Engineer: The target is a cyanovirin-N domain-containing protein from Diaporthales, possibly just one domain of it, and the site is a patch of strands and adjoining loops. The binder is a nanobody, numbered sequentially rather than by an antibody scheme.

Target: MQVSSIITAITLALSGTTLATDGFLDSCSNFTLTDLNGVRGRSPILTATCKLNETTMWSELNLNNCLGWSAIDCSFIFPPSGGFTDSVTGCNNTFYGGDEHFGENFGCYGPCTDSNPDEYYDVFTLNSIIGNTDGSLSC

Starting nanobody: QWQLVESGGGLVQAGGSLRLSCTASGFTFRIFIMGWYRQTAGNEREWVAFINRKGRTEYADSVKGRFTISRDNAKNTVYLQMNSLKPEDTAVYYCAAFGRGLDPVSWGQGTPVTVSS

A model of the two together, with the target as the first chain:
């Protein structure tokens, strides 16, 4: 009598370590980005449908968890050290519309210490920090 | 008042390199985001790259790894180093300056680049 010692943990050790941290535009679609220029205390929420093997999954990502703002550097920072939404105004997603340009030029005005004017506009390319981790948007 | 003058375009074989320059005048160059765009006949202008006031760069996926944007604030100049050029990179290249918001506040007249196979 033979007990199956199925050792299927083979290639798993390889797959289990790699998760995409950027490039979500390669495997996700049906994008929306809400709460641009929204009410204080709201954050832009990115939603998308992303590939997982032969199926797709819907997910959302709060951008306030992905980016921060540095008034010293007058720019977005990544990884975040806190969020950005309490600091910035006038956020914009150029080329918005769920096409190949989605998120290329996400930008906001933020505070800038020791500067005149005391606010500066900066942009960030969301595809450079947002990826598809097992069917879910992640940064 | 605002002027952007591109230069450095030309004809190059596929796989070759070109370096574009864009010299600015009439505004405080160092505080603006500078960018490069390109346009083929019958199409909209396409974003290529940005560089912010602190030197952080962003690239369109189609050029990432092949193109490098840089700036020299002392010379009021932004550059685009284009390596490993392909025929699909053939376009008129424009530099742009961004003031308040994402729409460029000024465009140059463009510099044509032709990549032949």
């Amino acid at each position: 009598m033979q007990v199956s010692s199925i050792i299927t943990a083979i290639t798993l050790a390889l797959s289990g370590t790699t998760l995409a941290t950027d490039g979500f535009l390669d495997s996700c679609s049906n994008f929306t980005l809400t709460d641009l220029n929204g009410v204080r205390g709201r954050s832009p929420i990115l939603t998308a449908t992303c590939k997982l093997n032969e199926t797709t999954m819907w997910s959302e990502l709060n951008l306030n968890n992905c980016l921060g703002w540095s008034a010293i550097d007058c720019s977005f920072i990544f990884p975040p050290s806190g969020g950005f939404t309490d600091s910035v105004t006038g956020c914009n997603n150029t080329f918005y519309g769920g096409d190949e340009h989605f998120g290329e030029n996400f930008g906001c005005y933020g505070p800038c210490t020791d500067s005149n004017p005391d606010e500066y506009y900066d942009v960030f390319t969301l595809n450079s920090i947002i990826g598809n981790t097992d069917g879910s948007l992640s940064c | 008042q605002w002027q952007l003058v591109e230069s450095g375009g030309g004809l190059v074989q596929a796989g070759g390199s070109l370096r574009l320059s864009c010299t600015a005048s009439g505004f405080t160059f160092r505080i603006f985001i500078m960018g490069w765009y390109r346009q083929t006949a019958g199409n909209e202008r396409e974003w290529v790259a940005f560089i912010n006031r602190k030197g952080r760069t962003e690239y369109a996926d189609s050029v990432k790894g092949r193109f490098t944007i840089s700036r020299d604030n002392a010379k009021n100049t932004v550059y685009l180093q284009m390596n490993s050029l392909k025929p699909e990179d053939t376009a008129v290249y424009y530099c742009a300056a961004f003031g308040r918001g994402l729409d460029p506040v000024s465009w140059g007249q463009g510099t044509p680049v032709t990549v032949s196979s």

Analyst: All structures and binding changes here are computed predictions, not observations. Each step mutates the incumbent, the best nanobody so far, and is compared with it.

Engineer: Would threonine in place of Asn52, proline in place of Arg100 and arginine in place of Gly101 mature affinity?

Analyst: No, predicted affinity erodes. Neither this variant nor the start has a reliable pose, so contacts cannot explain why.

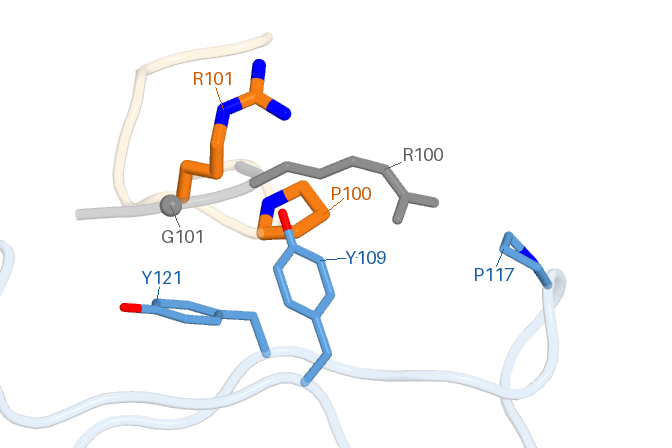
Positions 100 and 101 with the old side chains in gray, the new proline and arginine in orange, and target Tyr109, Pro117 and Tyr121 in blue. Dashes in these pictures mark polar contacts in a single prediction; some don't hold up in repeat predictions, and the text doesn't count them.

Engineer: Is binding worse or better with aspartate in place of Asn52, tyrosine in place of Arg53 and glycine in place of Lys54?

Analyst: Worse, as modelled, again without a dependable pose to interpret.

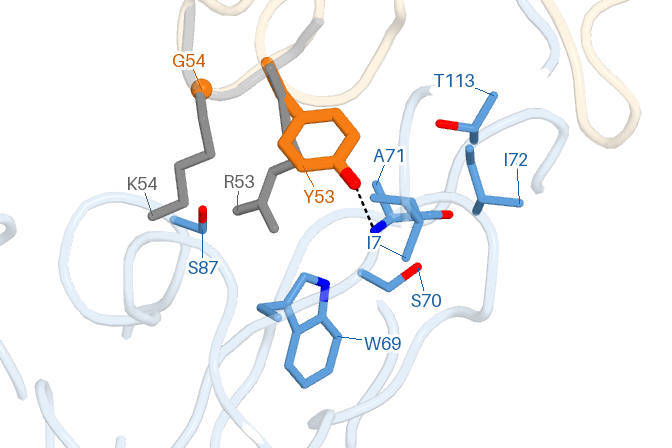
Tyrosine in place of Arg53 and glycine in place of Lys54 near target Trp69 and Ile72, with the old binder overlaid on the new pose.

Engineer: Before I order tyrosine in place of Arg53, arginine in place of Lys54 and methionine in place of Glu58, do they hurt binding?

Analyst: No, they are predicted to help, and this becomes the incumbent. CDR2 now has a credible placement: Tyr53 rests against target Cys74 and Tyr120, and Met58 against target Phe124 and Thr125. Arg54 hydrogen-bonds to the target's Ile72 backbone and forms a salt bridge with its Asp114. No single mutation can take the credit.

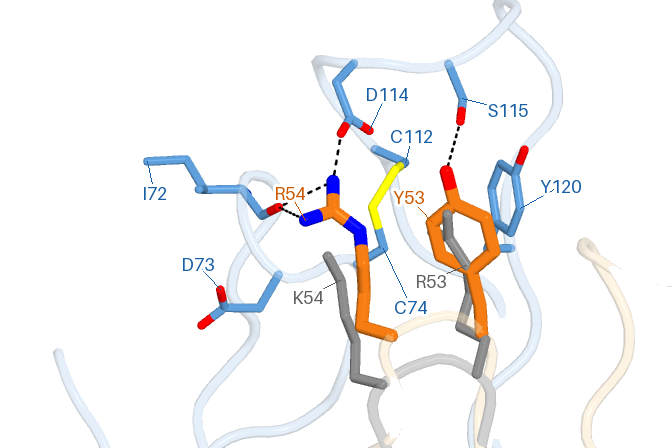
Tyrosine in place of Arg53 and arginine in place of Lys54, with target Ile72, Cys74, Asp114 and Tyr120.

Engineer: Consider asparagine in place of Phe50 and tyrosine in place of Met58. Do they raise, lower or preserve binding?

Analyst: They lower predicted binding sharply, and the pose becomes uncertain. The incumbent's Phe50 lies against target Asn105 and Val123. Small, polar asparagine probably cannot replace that ring, though Tyr58 may contribute.

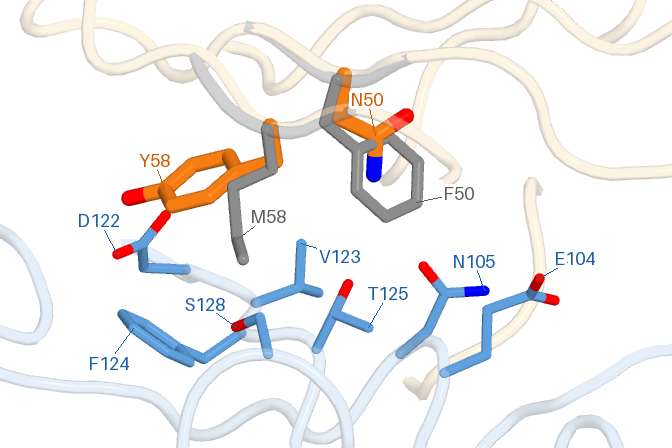
Asparagine in place of Phe50 and tyrosine in place of Met58, overlaid on the earlier pose near target Asn105, Val123 and Phe124.

Engineer: Would valine in place of both Ile31 and Ile33 count as affinity maturation?

Analyst: Yes, computed affinity improves, and both carry forward. In CDR1, position 31 gives up target Tyr120 and only grazes target Tyr121, while position 33 keeps its packing along target Tyr121, Asp122 and Val123. Binder Tyr53 leaves target Cys74, but binder Asn52 and Phe98 gain target Asp122 and Asn105, respectively. Shorter side chains may let their neighbours settle closer.

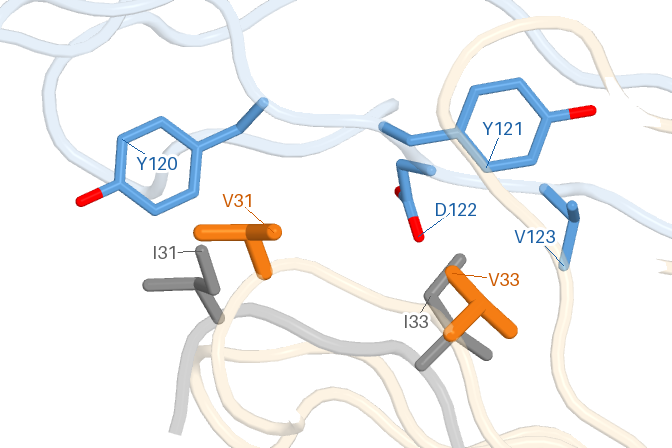
Valine in place of Ile31 and Ile33, beside target Tyr120 through Val123.

Engineer: Is binding worse or better with isoleucine in place of Phe50 and alanine in place of Gly99?

Analyst: Worse, by prediction. Ile50 merely brushes target Asn105 and Val123, and Ala99 loses glycine's faint contact with target Tyr109 and Tyr121. The pose shifts, with CDR2 gaining some contacts while binder Phe98 loses its packing. Either the missing ring or the added methyl could be responsible.

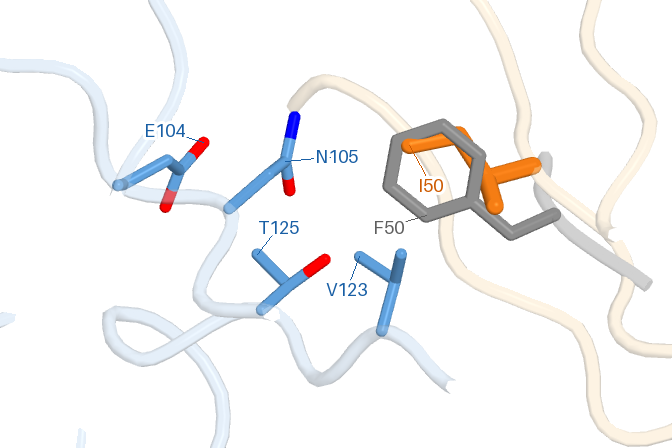
Isoleucine in place of Phe50, with target Asn105 and Val123.

Engineer: Before I order leucine in place of Phe50, serine in place of Arg56 and threonine in place of Arg100, does binding suffer?

Analyst: Yes, predicted binding suffers badly, and no trustworthy pose remains. In the incumbent, Arg56 pairs with the target's Asp122 and bonds to its Val123 backbone, while Arg100 engages target Tyr109. The shorter replacements probably lack that reach, and the Phe50 ring is gone too.

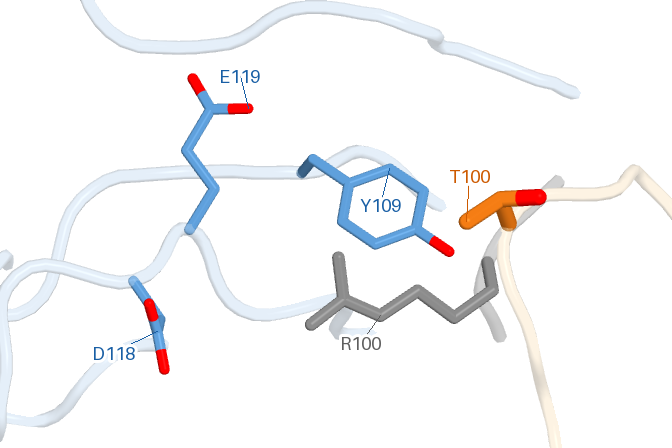
Threonine in place of Arg100, with target Tyr109, Asp118 and Glu119.

Engineer: Consider glycine in place of Phe29 and glutamate in place of Met58. Is binding raised, lowered or preserved?

Analyst: Raised, as computed, making this the incumbent. Glu58, also the starting residue, keeps methionine's packing against target Phe124 and Thr125 and adds hydrogen bonds to that threonine's backbone and side chain. Binder Phe32 and Arg54 gain packing against target Tyr120, though Arg54 loses its bond to target Ile72. Position 29 has no lasting contact either way, so the carboxylate is the likelier cause, although it is not tested alone.

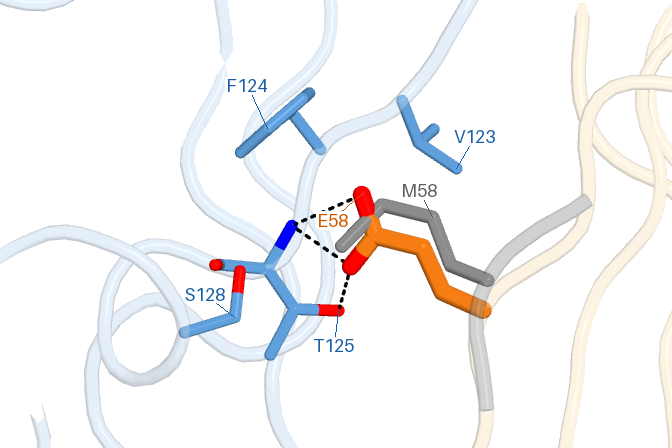
Glutamate in place of Met58, with target Phe124, Thr125 and Ser128.

Engineer: Would arginine in place of Asn52, tyrosine in place of Arg54 and lysine in place of Arg56 mature affinity?

Analyst: No, modelled affinity erodes severely. Arg52 takes over Arg56's bonds to target Asp122 and Val123, Lys56 bonds to target Ser75 as Asn52 did, and Tyr54 adds a bond to target Tyr120. Yet the pose moves, and binder Val33 loses target Tyr121 and Asp122. The new bonds apparently cannot compensate for the altered fit.

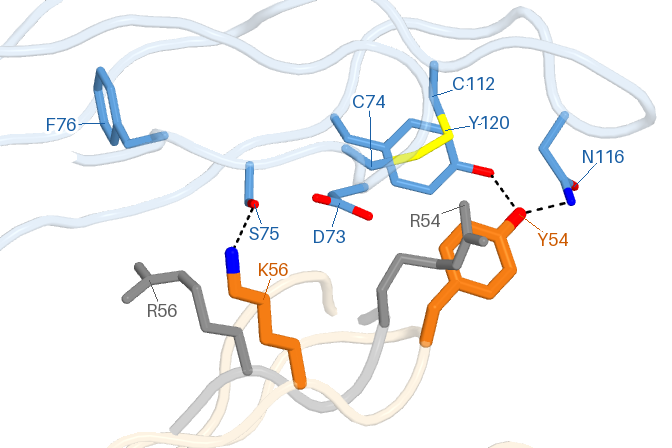
Tyrosine in place of Arg54 and lysine in place of Arg56, with target Cys74, Ser75 and Tyr120.

Engineer: Is binding worse or better with isoleucine in place of Arg30 and glycine in place of Asn52?

Analyst: It is expected to be worse. Arg30 lies against target Tyr120 and hydrogen-bonds to it, while Asn52 bonds to target Ser75 and Asp122. Neither replacement has a polar side chain or keeps a stable contact, which plausibly explains the loss.

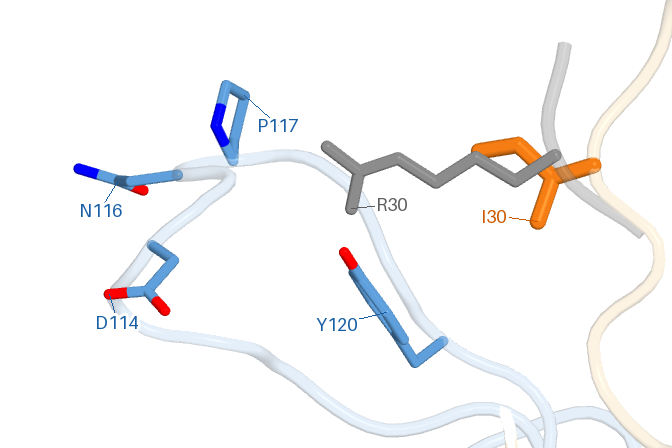
Isoleucine in place of Arg30, with target Asn116 and Tyr120.

Engineer: Before phenylalanine in place of Asn52 and threonine in place of Gly99 go on the order sheet, do they hurt?

Analyst: Yes, predicted binding falls steeply, and the nanobody cannot be placed reliably. Phenylalanine cannot make asparagine's hydrogen bonds, and both mutations add bulk where room may be limited.

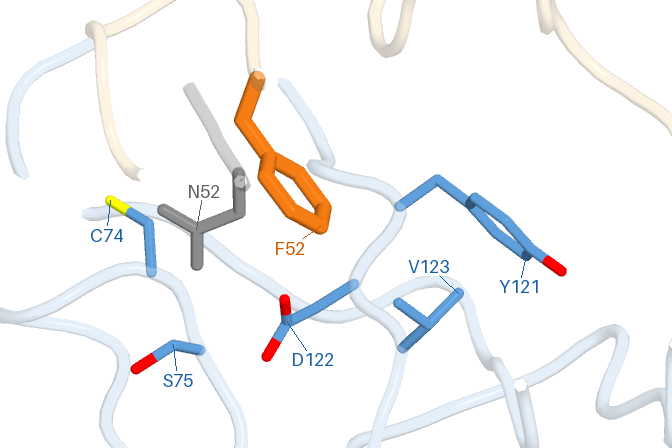
Phenylalanine in place of Asn52, with target Ser75 and Asp122.

Engineer: Consider tryptophan in place of Phe32 and histidine in place of Arg100. Do they raise, lower or preserve binding?

Analyst: They roughly preserve predicted binding, so the incumbent stays. Trp32 keeps the target's Tyr120 and Tyr121 and also reaches its Glu119. His100 loses arginine's salt bridge to that glutamate and only skims target Tyr109, while binder Phe98 leaves target Tyr121. Gains and losses may cancel.

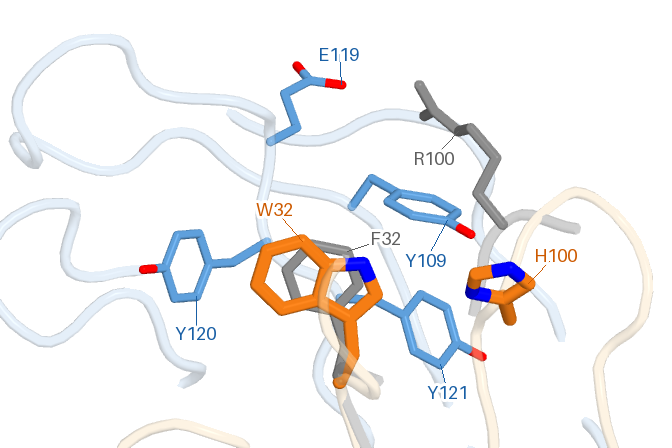
Tryptophan in place of Phe32 and histidine in place of Arg100, with target Tyr109, Glu119, Tyr120 and Tyr121.

Engineer: Would histidine in place of Asn52 and tyrosine in place of Gly99 be affinity-maturing?

Analyst: No, computed affinity drops greatly. His52 trades asparagine's bonds to the target's Ser75 and Asp122 for bonding to its Cys74 backbone, and Tyr99 finds no steady partner. Binder Phe32 and Val33 both lose target Tyr121, suggesting that the added bulk disturbs CDR1 packing.

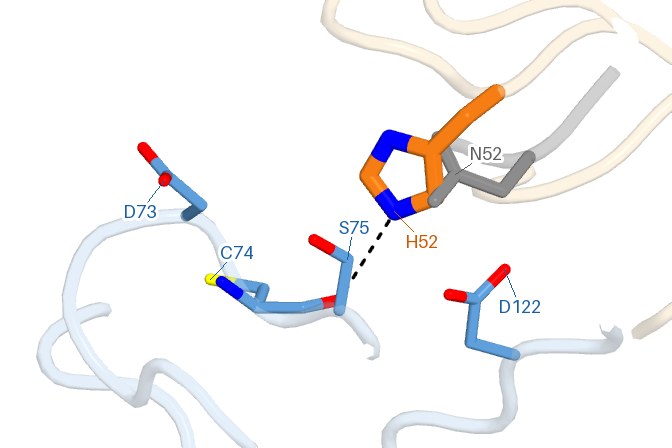
Histidine in place of Asn52, with target Cys74, Ser75 and Asp122.

Engineer: Is binding worse or better with methionine in place of Phe50 and tyrosine in place of Arg56?

Analyst: Far worse in the prediction, with no clear pose. Flexible methionine may cover target Val123 and Phe124 less well than a ring, and tyrosine has no positive charge for target Asp122.

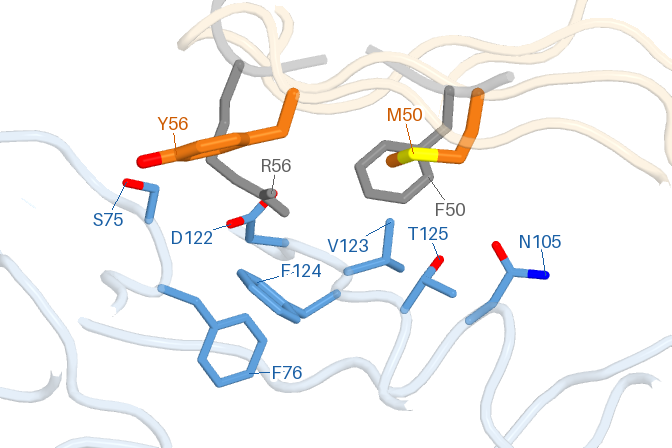
Methionine in place of Phe50 and tyrosine in place of Arg56, with target Asp122, Val123 and Phe124.

Engineer: Before I order arginine in place of Val33 and serine in place of Phe50, would they hurt binding?

Analyst: Yes, modelled binding suffers heavily, and the pose is unresolved. Both original residues sit against target Val123. A long, charged side chain and a small, polar one probably suit that hydrophobic spot poorly.

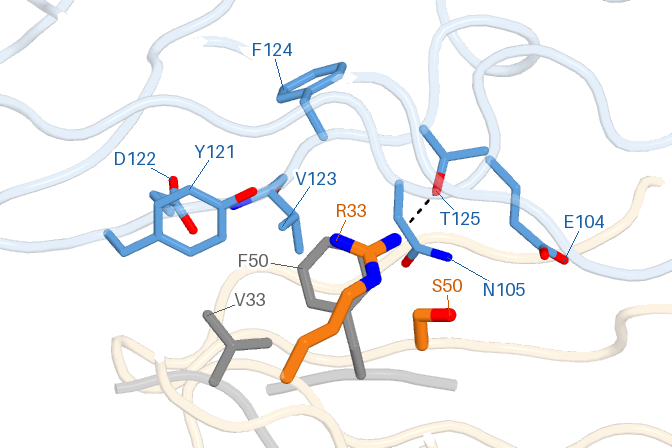
Arginine in place of Val33 and serine in place of Phe50, with target Tyr121 through Phe124.

Engineer: Consider lysine in place of Arg56 and leucine in place of Arg100. Does binding rise, fall or hold?

Analyst: It is predicted to fall a long way. Lys56 keeps the salt bridge to the target's Asp122 and bonds to its Phe76 backbone, but loses its Val123 and Phe124. Leu100 loses target Tyr109 and Glu119. Since histidine at 100 is tolerated alongside Trp32, I suspect charge alone is insufficient at 56, but the effects are not separated.

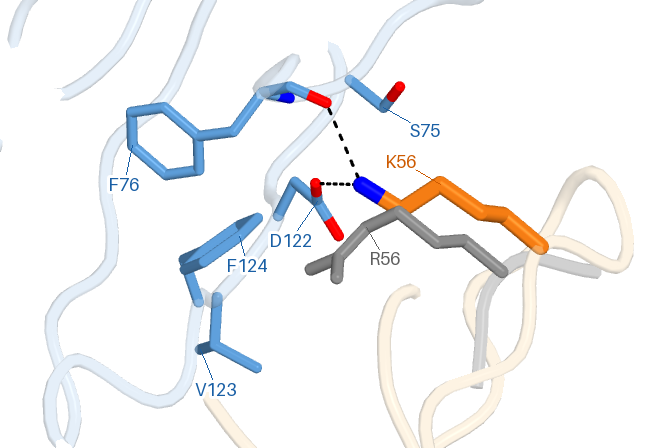
Lysine in place of Arg56, with target Phe76, Asp122 and Val123.

Engineer: Which design ranks highest overall?

Analyst: The one differing from the start by Gly29, Val31, Val33, Tyr53 and Arg54. Its predicted binding is far better than the start's, and its interface is confidently modelled.

Its sequence: QWQLVESGGGLVQAGGSLRLSCTASGFTGRVFVMGWYRQTAGNEREWVAFINYRGRTEYADSVKGRFTISRDNAKNTVYLQMNSLKPEDTAVYYCAAFGRGLDPVSWGQGTPVTVSS

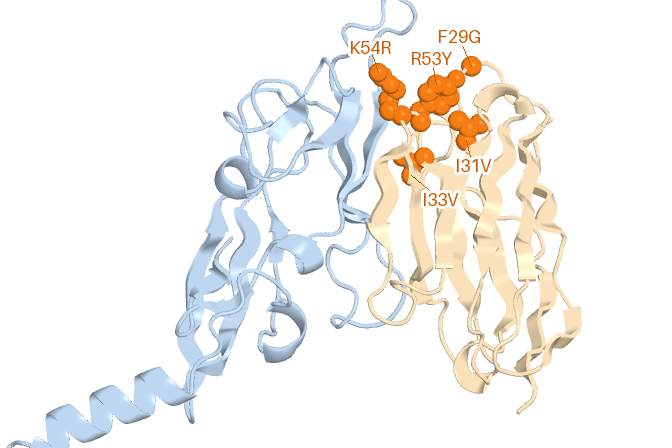
The whole complex, with the target pale blue, the binder pale orange and side chains that differ from the start as orange spheres.

Engineer: What does this target want from a binder?

Analyst: The predictions favor close coverage of the target stretch from Tyr120 to Thr125. On the binder, that means aromatic rings at 32, 50 and 53, compact valine at 33, and well-matched polar groups: Asn52 for target Ser75 and Asp122, Arg56 for target Asp122 and the neighbouring backbone, and Glu58 for target Thr125. Around these, binder Arg30 and Arg54 meet target Tyr120, Phe98 meets target Tyr121, and Arg100 pairs with target Glu119. Binder Tyr37, Val105 and Trp107 gather around target Tyr96, though no step varies them.

The predictions disfavor replacing binder Phe50, Asn52 or Arg56, enlarging Gly99, or putting arginine at 33. These mutations always come with others, so each warning is an inference from combinations.